Interviewer: The target is an acetyltransferase (GNAT) family protein from Actinomycetospora: MEIALAAVRPDSPDGLAALRAYAGELARRWPDKAPAPTWTEEFLADDPLALTPPSGIFVVAKQGDRVVGGAGLRYEGADVPPGAGEIKRMWVDPEVRGQGLGTRLLAYLTDLAREAGLRRLVLDTADDLLEARALYAREGFVETEPYNANPYAHHWYTRDLW

The starting minibinder is: MSDARNRFAKEVIEELPDTDGEVESEDSPLERFLLEMFGEEASTYAELRERLSELTEEQLTKLFAYILRRMS

Designer: Every structure and change in binding here is computed, not measured.

Interviewer: Give a verdict on I67T+L68I, in the binder's fourth helix, where neither residue has reliable contacts: tighter, looser or the same?

Designer: About the same, as predicted. Neither version docks convincingly, so the starting design remains the baseline.

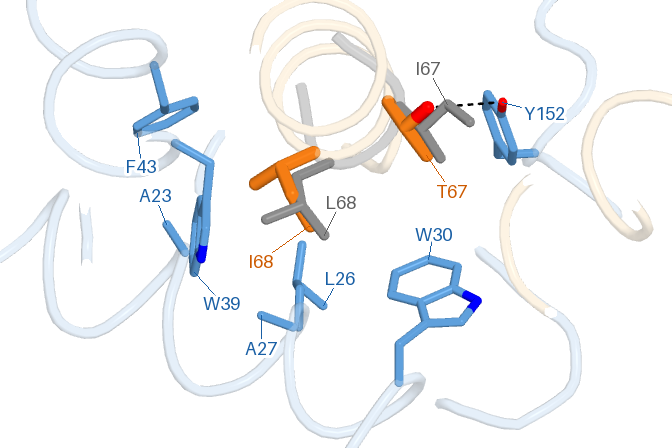
I67T+L68I near target Trp30, Trp39 and Tyr152, with old side chains gray, new ones orange and target residues blue. In every panel, a dashed line is a polar contact in that particular model; the text follows the consensus of the predictions, so the two can differ.

Interviewer: Would F64L+A65L+R69L, also without established partners, hurt the grip?

Designer: Yes, predicted binding weakens. Three leucines on that helix bring no dependable pose, and we discard them.

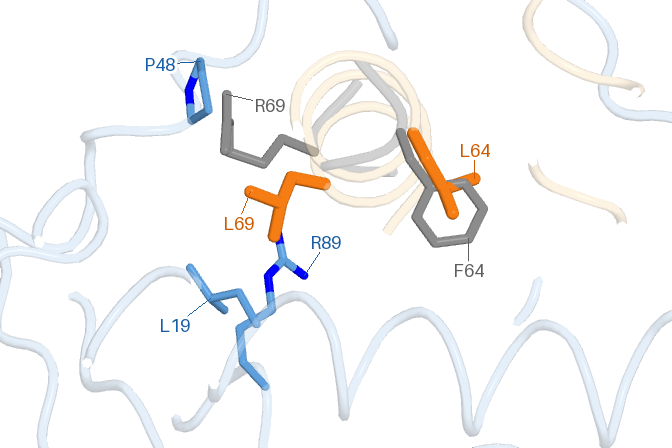
F64L and R69L near target Leu19, Pro48 and Arg89, with the old binder laid onto the new pose.

Interviewer: Characterise E15L+L68I, spanning the first and fourth helices, again with no known contacts.

Designer: Unfavourable in the model. The binder's placement is still too uncertain to say why.

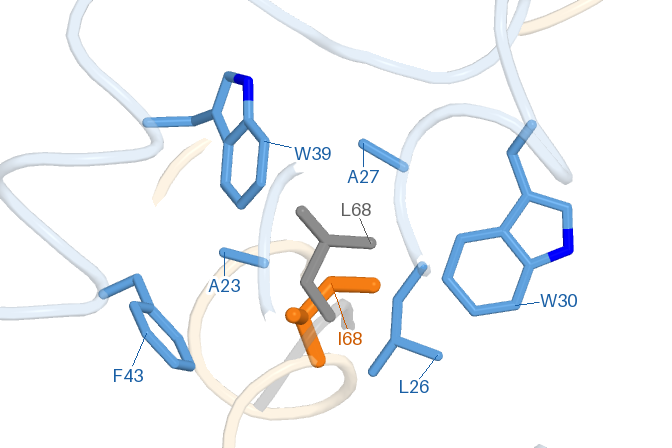
L68I near target Leu26, Trp39 and Phe43.

Interviewer: And your verdict on E57D+L68Y, both in the unplaced fourth helix?

Designer: Looser, by prediction. A shorter acid and a larger aromatic leave the docking unresolved.

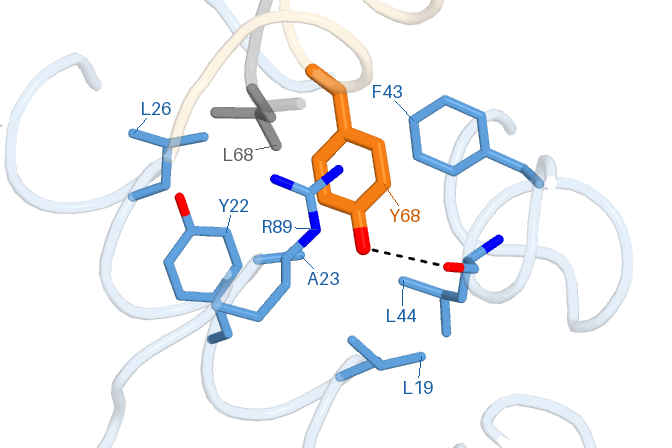
L68Y near target Tyr22, Leu26 and Phe43.

Interviewer: Would R7H+A65F hurt? Neither binder residue has a settled partner.

Designer: Yes, binding is expected to weaken, with no trustworthy interface to explain it.

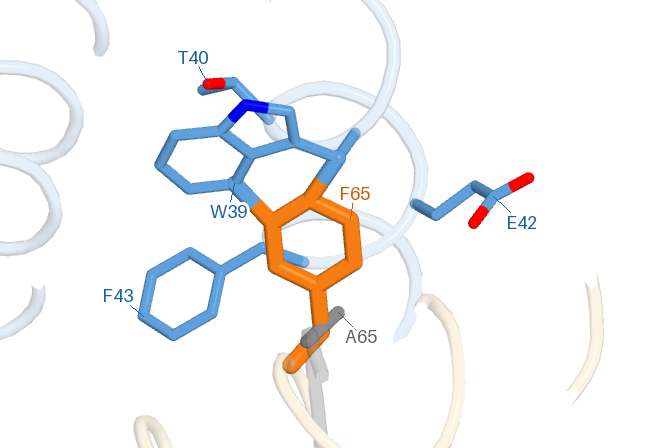
A65F near target Trp39, Glu42 and Phe43.

Interviewer: Characterise E11D+K62D+F64Y, likewise lacking defined contacts.

Designer: Unfavourable: computed binding suffers. The pose remains uncertain, and the baseline is still the starting design.

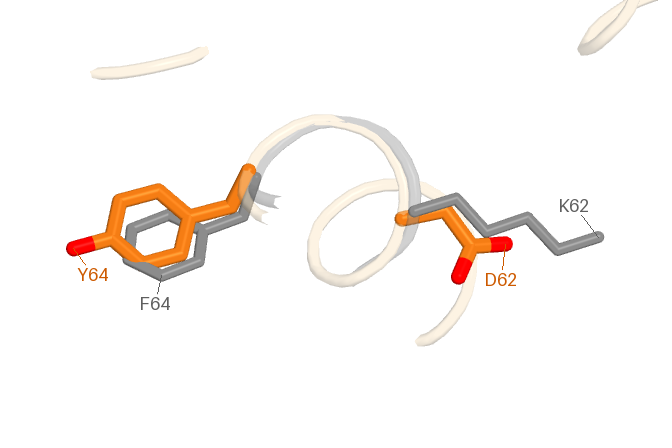
F64Y and K62D, with the old binder laid onto the new pose and no target residue close enough to draw.

Interviewer: What about T61V+R70Q, two more fourth-helix positions without reliable contacts: tighter, looser or the same?

Designer: Tighter, the model says, and this becomes the baseline. A credible pose appears, with Val61 against target Pro35, Trp39 and Glu42. Gln70 rests on target Tyr152 and hydrogen-bonds through its backbone to Asn150. Replacing threonine's hydroxyl with a methyl plausibly suits the proline and tryptophan rings, though either mutation could be responsible.

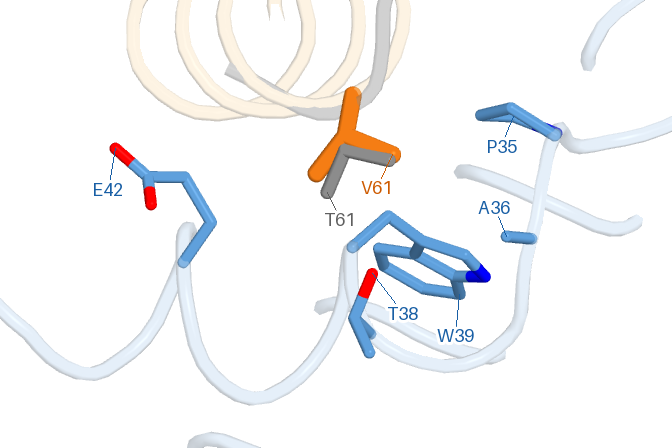
T61V beside target Pro35, Trp39 and Glu42.

Interviewer: Binder Arg69 forms a salt bridge with target Asp46, touches Phe43 and makes hydrogen bonds involving Glu42 and Arg89. Binder Met71 lies against target Trp30. Would R69W+M71L hurt?

Designer: Yes, predicted binding weakens greatly and the pose becomes unreliable. Tryptophan cannot replace the charge pairing, and branched leucine may fit less well than flexible methionine. We keep the baseline.

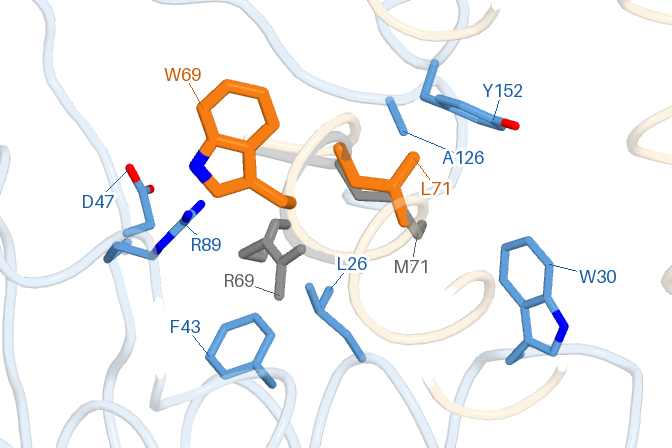
R69W+M71L laid onto the earlier pose, near target Trp30, Phe43 and Arg89.

Interviewer: Characterise E11R+L68I. Binder Glu11 only grazes target Trp30, while Leu68 sits among target Leu26, Ala27, Trp39 and Phe43.

Designer: Favourable: modelled binding improves, and both carry forward. Arg11 lies along target Trp30 and Pro31 and pairs with Asp32, which binder Arg7 releases. Ile68 keeps the hydrophobic contacts and adds target Ala23. A positive charge probably suits that acidic loop better, but the mutations' shares cannot be separated.

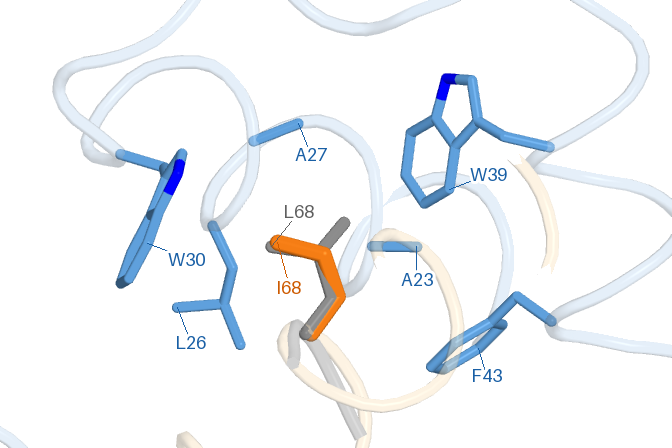
L68I among target Ala23, Leu26, Ala27, Trp39 and Phe43.

Interviewer: Binder Phe8 touches target Trp30 and Asp32, and Leu30, in the binder's second helix, touches target Pro151. Your verdict on F8K+L30S?

Designer: Much looser in the prediction, with no dependable docking, so we drop it. Lysine might seem a partner for Asp32, but both mutations remove hydrophobic surface that probably covers the target's rings.

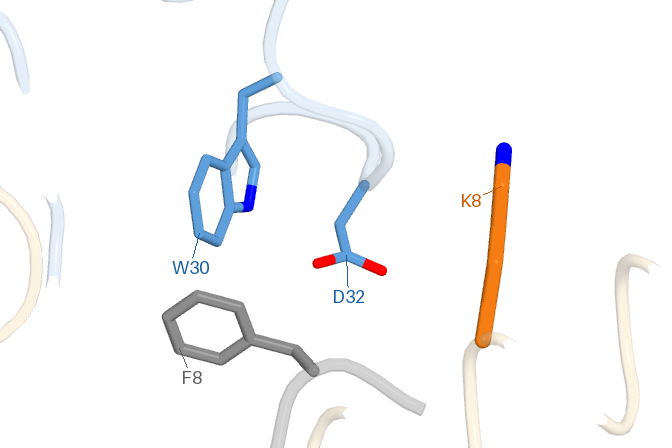
F8K laid onto the earlier pose, beside target Trp30 and Asp32.

Interviewer: Would E15L+Y66F+I67T hurt? Binder Glu15 meets target Pro151 and Tyr152, Tyr66 brushes Tyr152, and Ile67 contacts Trp30 and Tyr152.

Designer: No, it improves predicted binding and becomes the baseline. Leu15 keeps its partners without putting a charge against them, Phe66 settles onto Tyr152, and Thr67 adds a hydrogen bond to that tyrosine. Binder Arg32 also gains a salt bridge with target Asp79. Tyr152 seems to favour nonpolar surroundings with a polar partner. E15L and I67T appeared in earlier variants that brought no gain, so context probably matters.

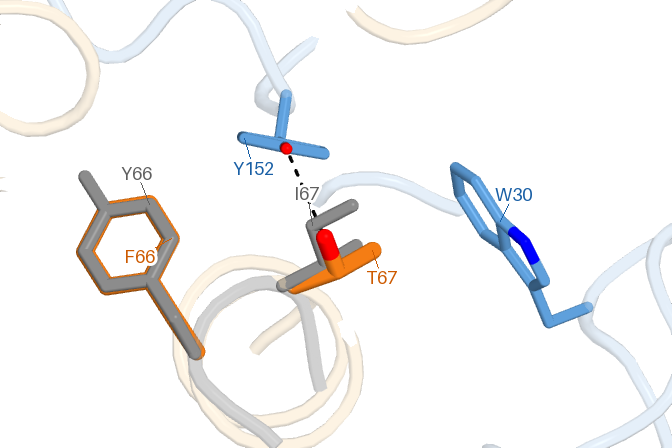
I67T and Y66F beside target Trp30 and Tyr152.

Interviewer: Characterise R5Q+S28G. Binder Arg5 has no lasting contact, and Ser28, in a loop, skims target Ala149 and Pro151.

Designer: Favourable by computation, and we adopt it. Gln5 just reaches target Pro35, and Gly28 only skims Ala149. Binder Phe64 gains target Lys33 and Ile68 gains Trp30, while other contacts disappear, including Val61's with Pro35. These small shifts don't clearly explain the improvement.

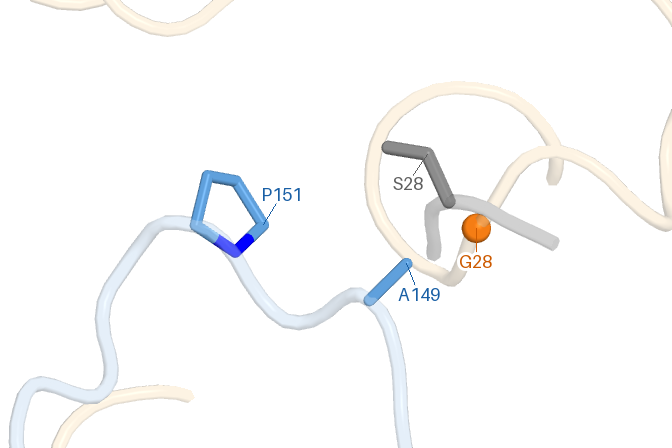
S28G near target Ala149 and Pro151.

Interviewer: Binder Leu15 rests on target Pro151 and Tyr152, and Lys62 on target Glu42. Is L15V+K62W tighter, looser or the same?

Designer: Far looser, as modelled, and the pose is no longer credible. Valine may be too short to cover those rings, while tryptophan replaces a positive charge beside an acid with bulk. The baseline stands.

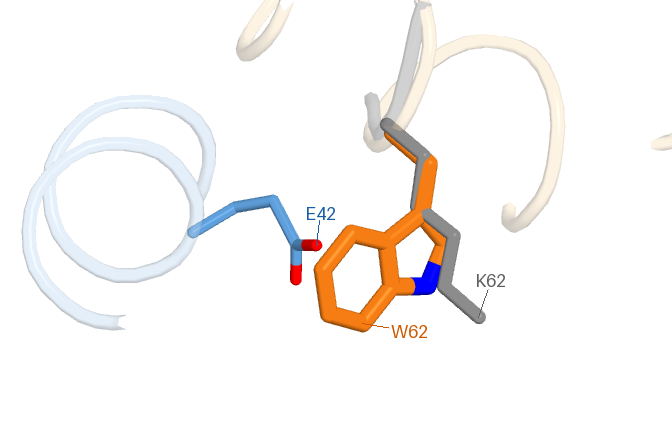
K62W laid onto the earlier pose, beside target Glu42.

Interviewer: Would L30F+F64L hurt? Binder Leu30 touches target Pro151, and Phe64 nestles among target Ala27, Trp30, Lys33, Ala34, Pro35 and Trp39.

Designer: Yes, expected binding falls sharply, and no reliable pose survives. Leucine probably cannot fill the space between the tryptophans as a flat ring does, though the larger residue at binder position 30 could also interfere.

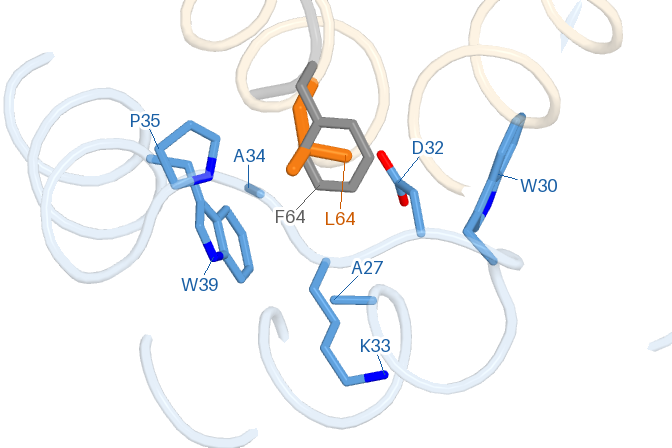
F64L among target Trp30, Pro35 and Trp39.

Interviewer: Characterise V61T+T67I. Binder Val61 contacts target Trp39 and Glu42, while Thr67 touches Trp30 and hydrogen-bonds to Tyr152.

Designer: Strongly unfavourable for predicted binding, so both reversions are rejected. Thr61 loses Trp39, and Ile67 keeps its packing but cannot make the hydrogen bond. Binder Gln70 and Met71 also lose hydrogen bonds, to target Asn150 and Ala126. The placement of a hydroxyl seems to matter: useful beside Tyr152, unwelcome beside Trp39.

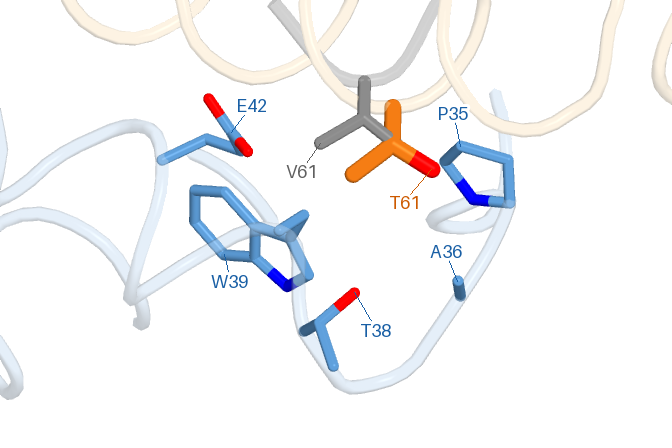
V61T beside target Pro35, Trp39 and Glu42.

Interviewer: Your verdict on L15F+F64I, with binder Leu15 on target Pro151 and Tyr152, and Phe64 between Trp30 and Trp39?

Designer: Much looser, by prediction, with docking uncertain. Isoleucine again removes the ring at position 64, and phenylalanine may crowd position 15. Either could account for it, and we keep neither.

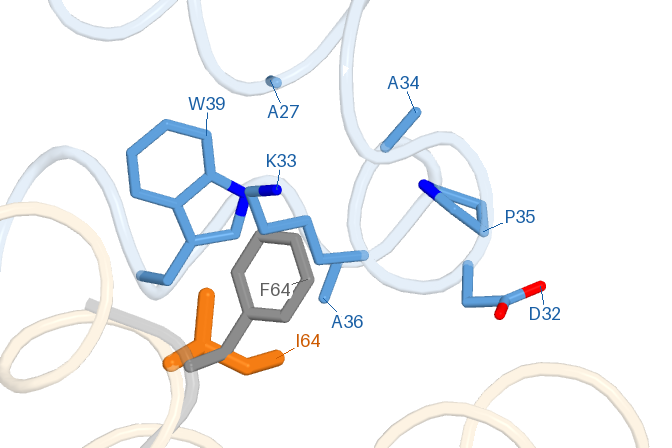
F64I near target Ala27, Pro35 and Trp39.

Interviewer: Would L60V+I68M hurt? Binder Leu60 touches target Pro35, and Ile68 meets Leu26, Ala27, Trp30, Trp39 and Phe43.

Designer: Yes, modelled binding weakens, so the baseline holds. Val60 still reaches Pro35, but Met68 loses Ala27. Binder Val61 slips off target Trp39, and Arg7 replaces Arg11 as Asp32's partner. Methionine may fill this hollow less snugly than isoleucine, although the shorter Val60 could contribute.

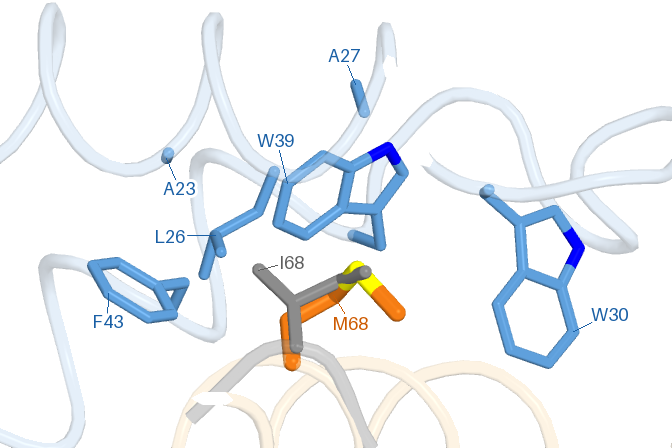
I68M among target Leu26, Ala27, Trp39 and Phe43.

Interviewer: Characterise K62Y+F64M. Binder Lys62 lies against target Glu42, and Phe64 occupies the pocket lined by Trp30, Pro35 and Trp39.

Designer: Very unfavourable in the calculation, and without a convincing pose we discard it. Methionine is hydrophobic but lacks the ring's shape, and tyrosine gives up the charge near Glu42. That fits the earlier losses at these positions, though neither is changed alone.

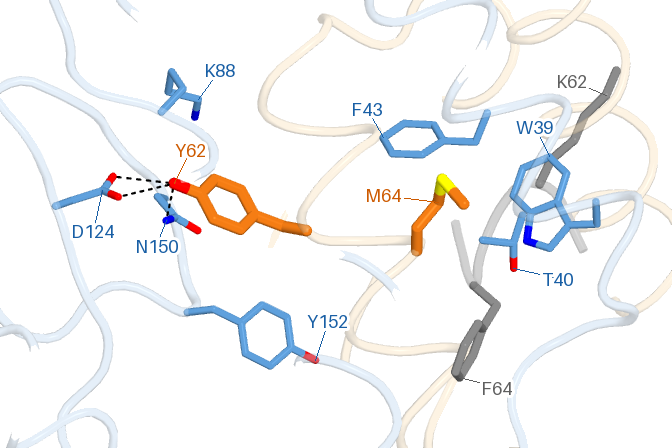
F64M and K62Y, with target Trp39, Phe43 and Tyr152 among the residues drawn.

Interviewer: Binder Arg11 touches target Trp30 and Pro31 and pairs with Asp32, Asp18 has no steady partner, and Ile68 fills the hollow by Leu26 and Phe43. Is R11E+D18E+I68L tighter, looser or the same?

Designer: Far looser, the model predicts. Glu11 pairs with target Lys33 instead, and binder Phe8 leaves Trp30 and Asp32 for Lys33. Glu18 has no lasting contact, and Leu68 keeps isoleucine's partners. That points tentatively to the charge reversal, and suggests one salt bridge need not substitute for another. The baseline stays.

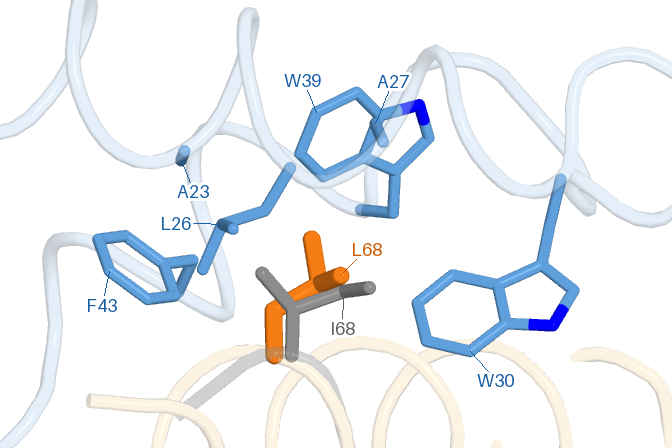
I68L among target Leu26, Trp30, Trp39 and Phe43.

Interviewer: Which design comes out best overall?

Designer: The one carrying R5Q+E11R+E15L+S28G+T61V+Y66F+I67T+L68I+R70Q, with a confidently modelled interface and far better predicted binding than the start: MSDAQNRFAKRVIELLPDTDGEVESEDGPLERFLLEMFGEEASTYAELRERLSELTEEQLVKLFAFTIRQMS

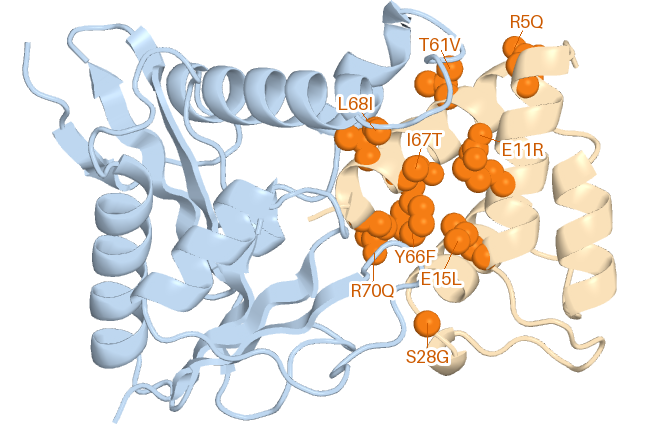
The final complex, with the target pale blue, the binder pale orange and side chains that differ from the start as orange spheres.

Interviewer: What does this target want from a binder?

Designer: The predictions favour a hydrophobic face on the binder's fourth helix: aromatic Phe64 between target Trp30 and Trp39, branched Ile68 against Leu26 and Phe43, Val61 on Trp39, and Met71 on Leu26 and Trp30. Around target Pro151 and Tyr152, they favour nonpolar Leu15, Leu30 and Phe66, with Thr67 hydrogen-bonding to Tyr152 and Gln70 to Asn150. Binder Phe8 helps cover Trp30, and positive side chains meet the target's acids: Arg11 with Asp32, Arg32 with Asp79, Arg69 with Asp46, and Lys62 beside Glu42.

They disfavour losing the ring at binder position 64, putting aromatics at 62 or 69, resizing Leu15 or Leu30, making 8 or 61 polar, and placing an acid at 11. Because every variant combines mutations, each of these preferences remains an inference.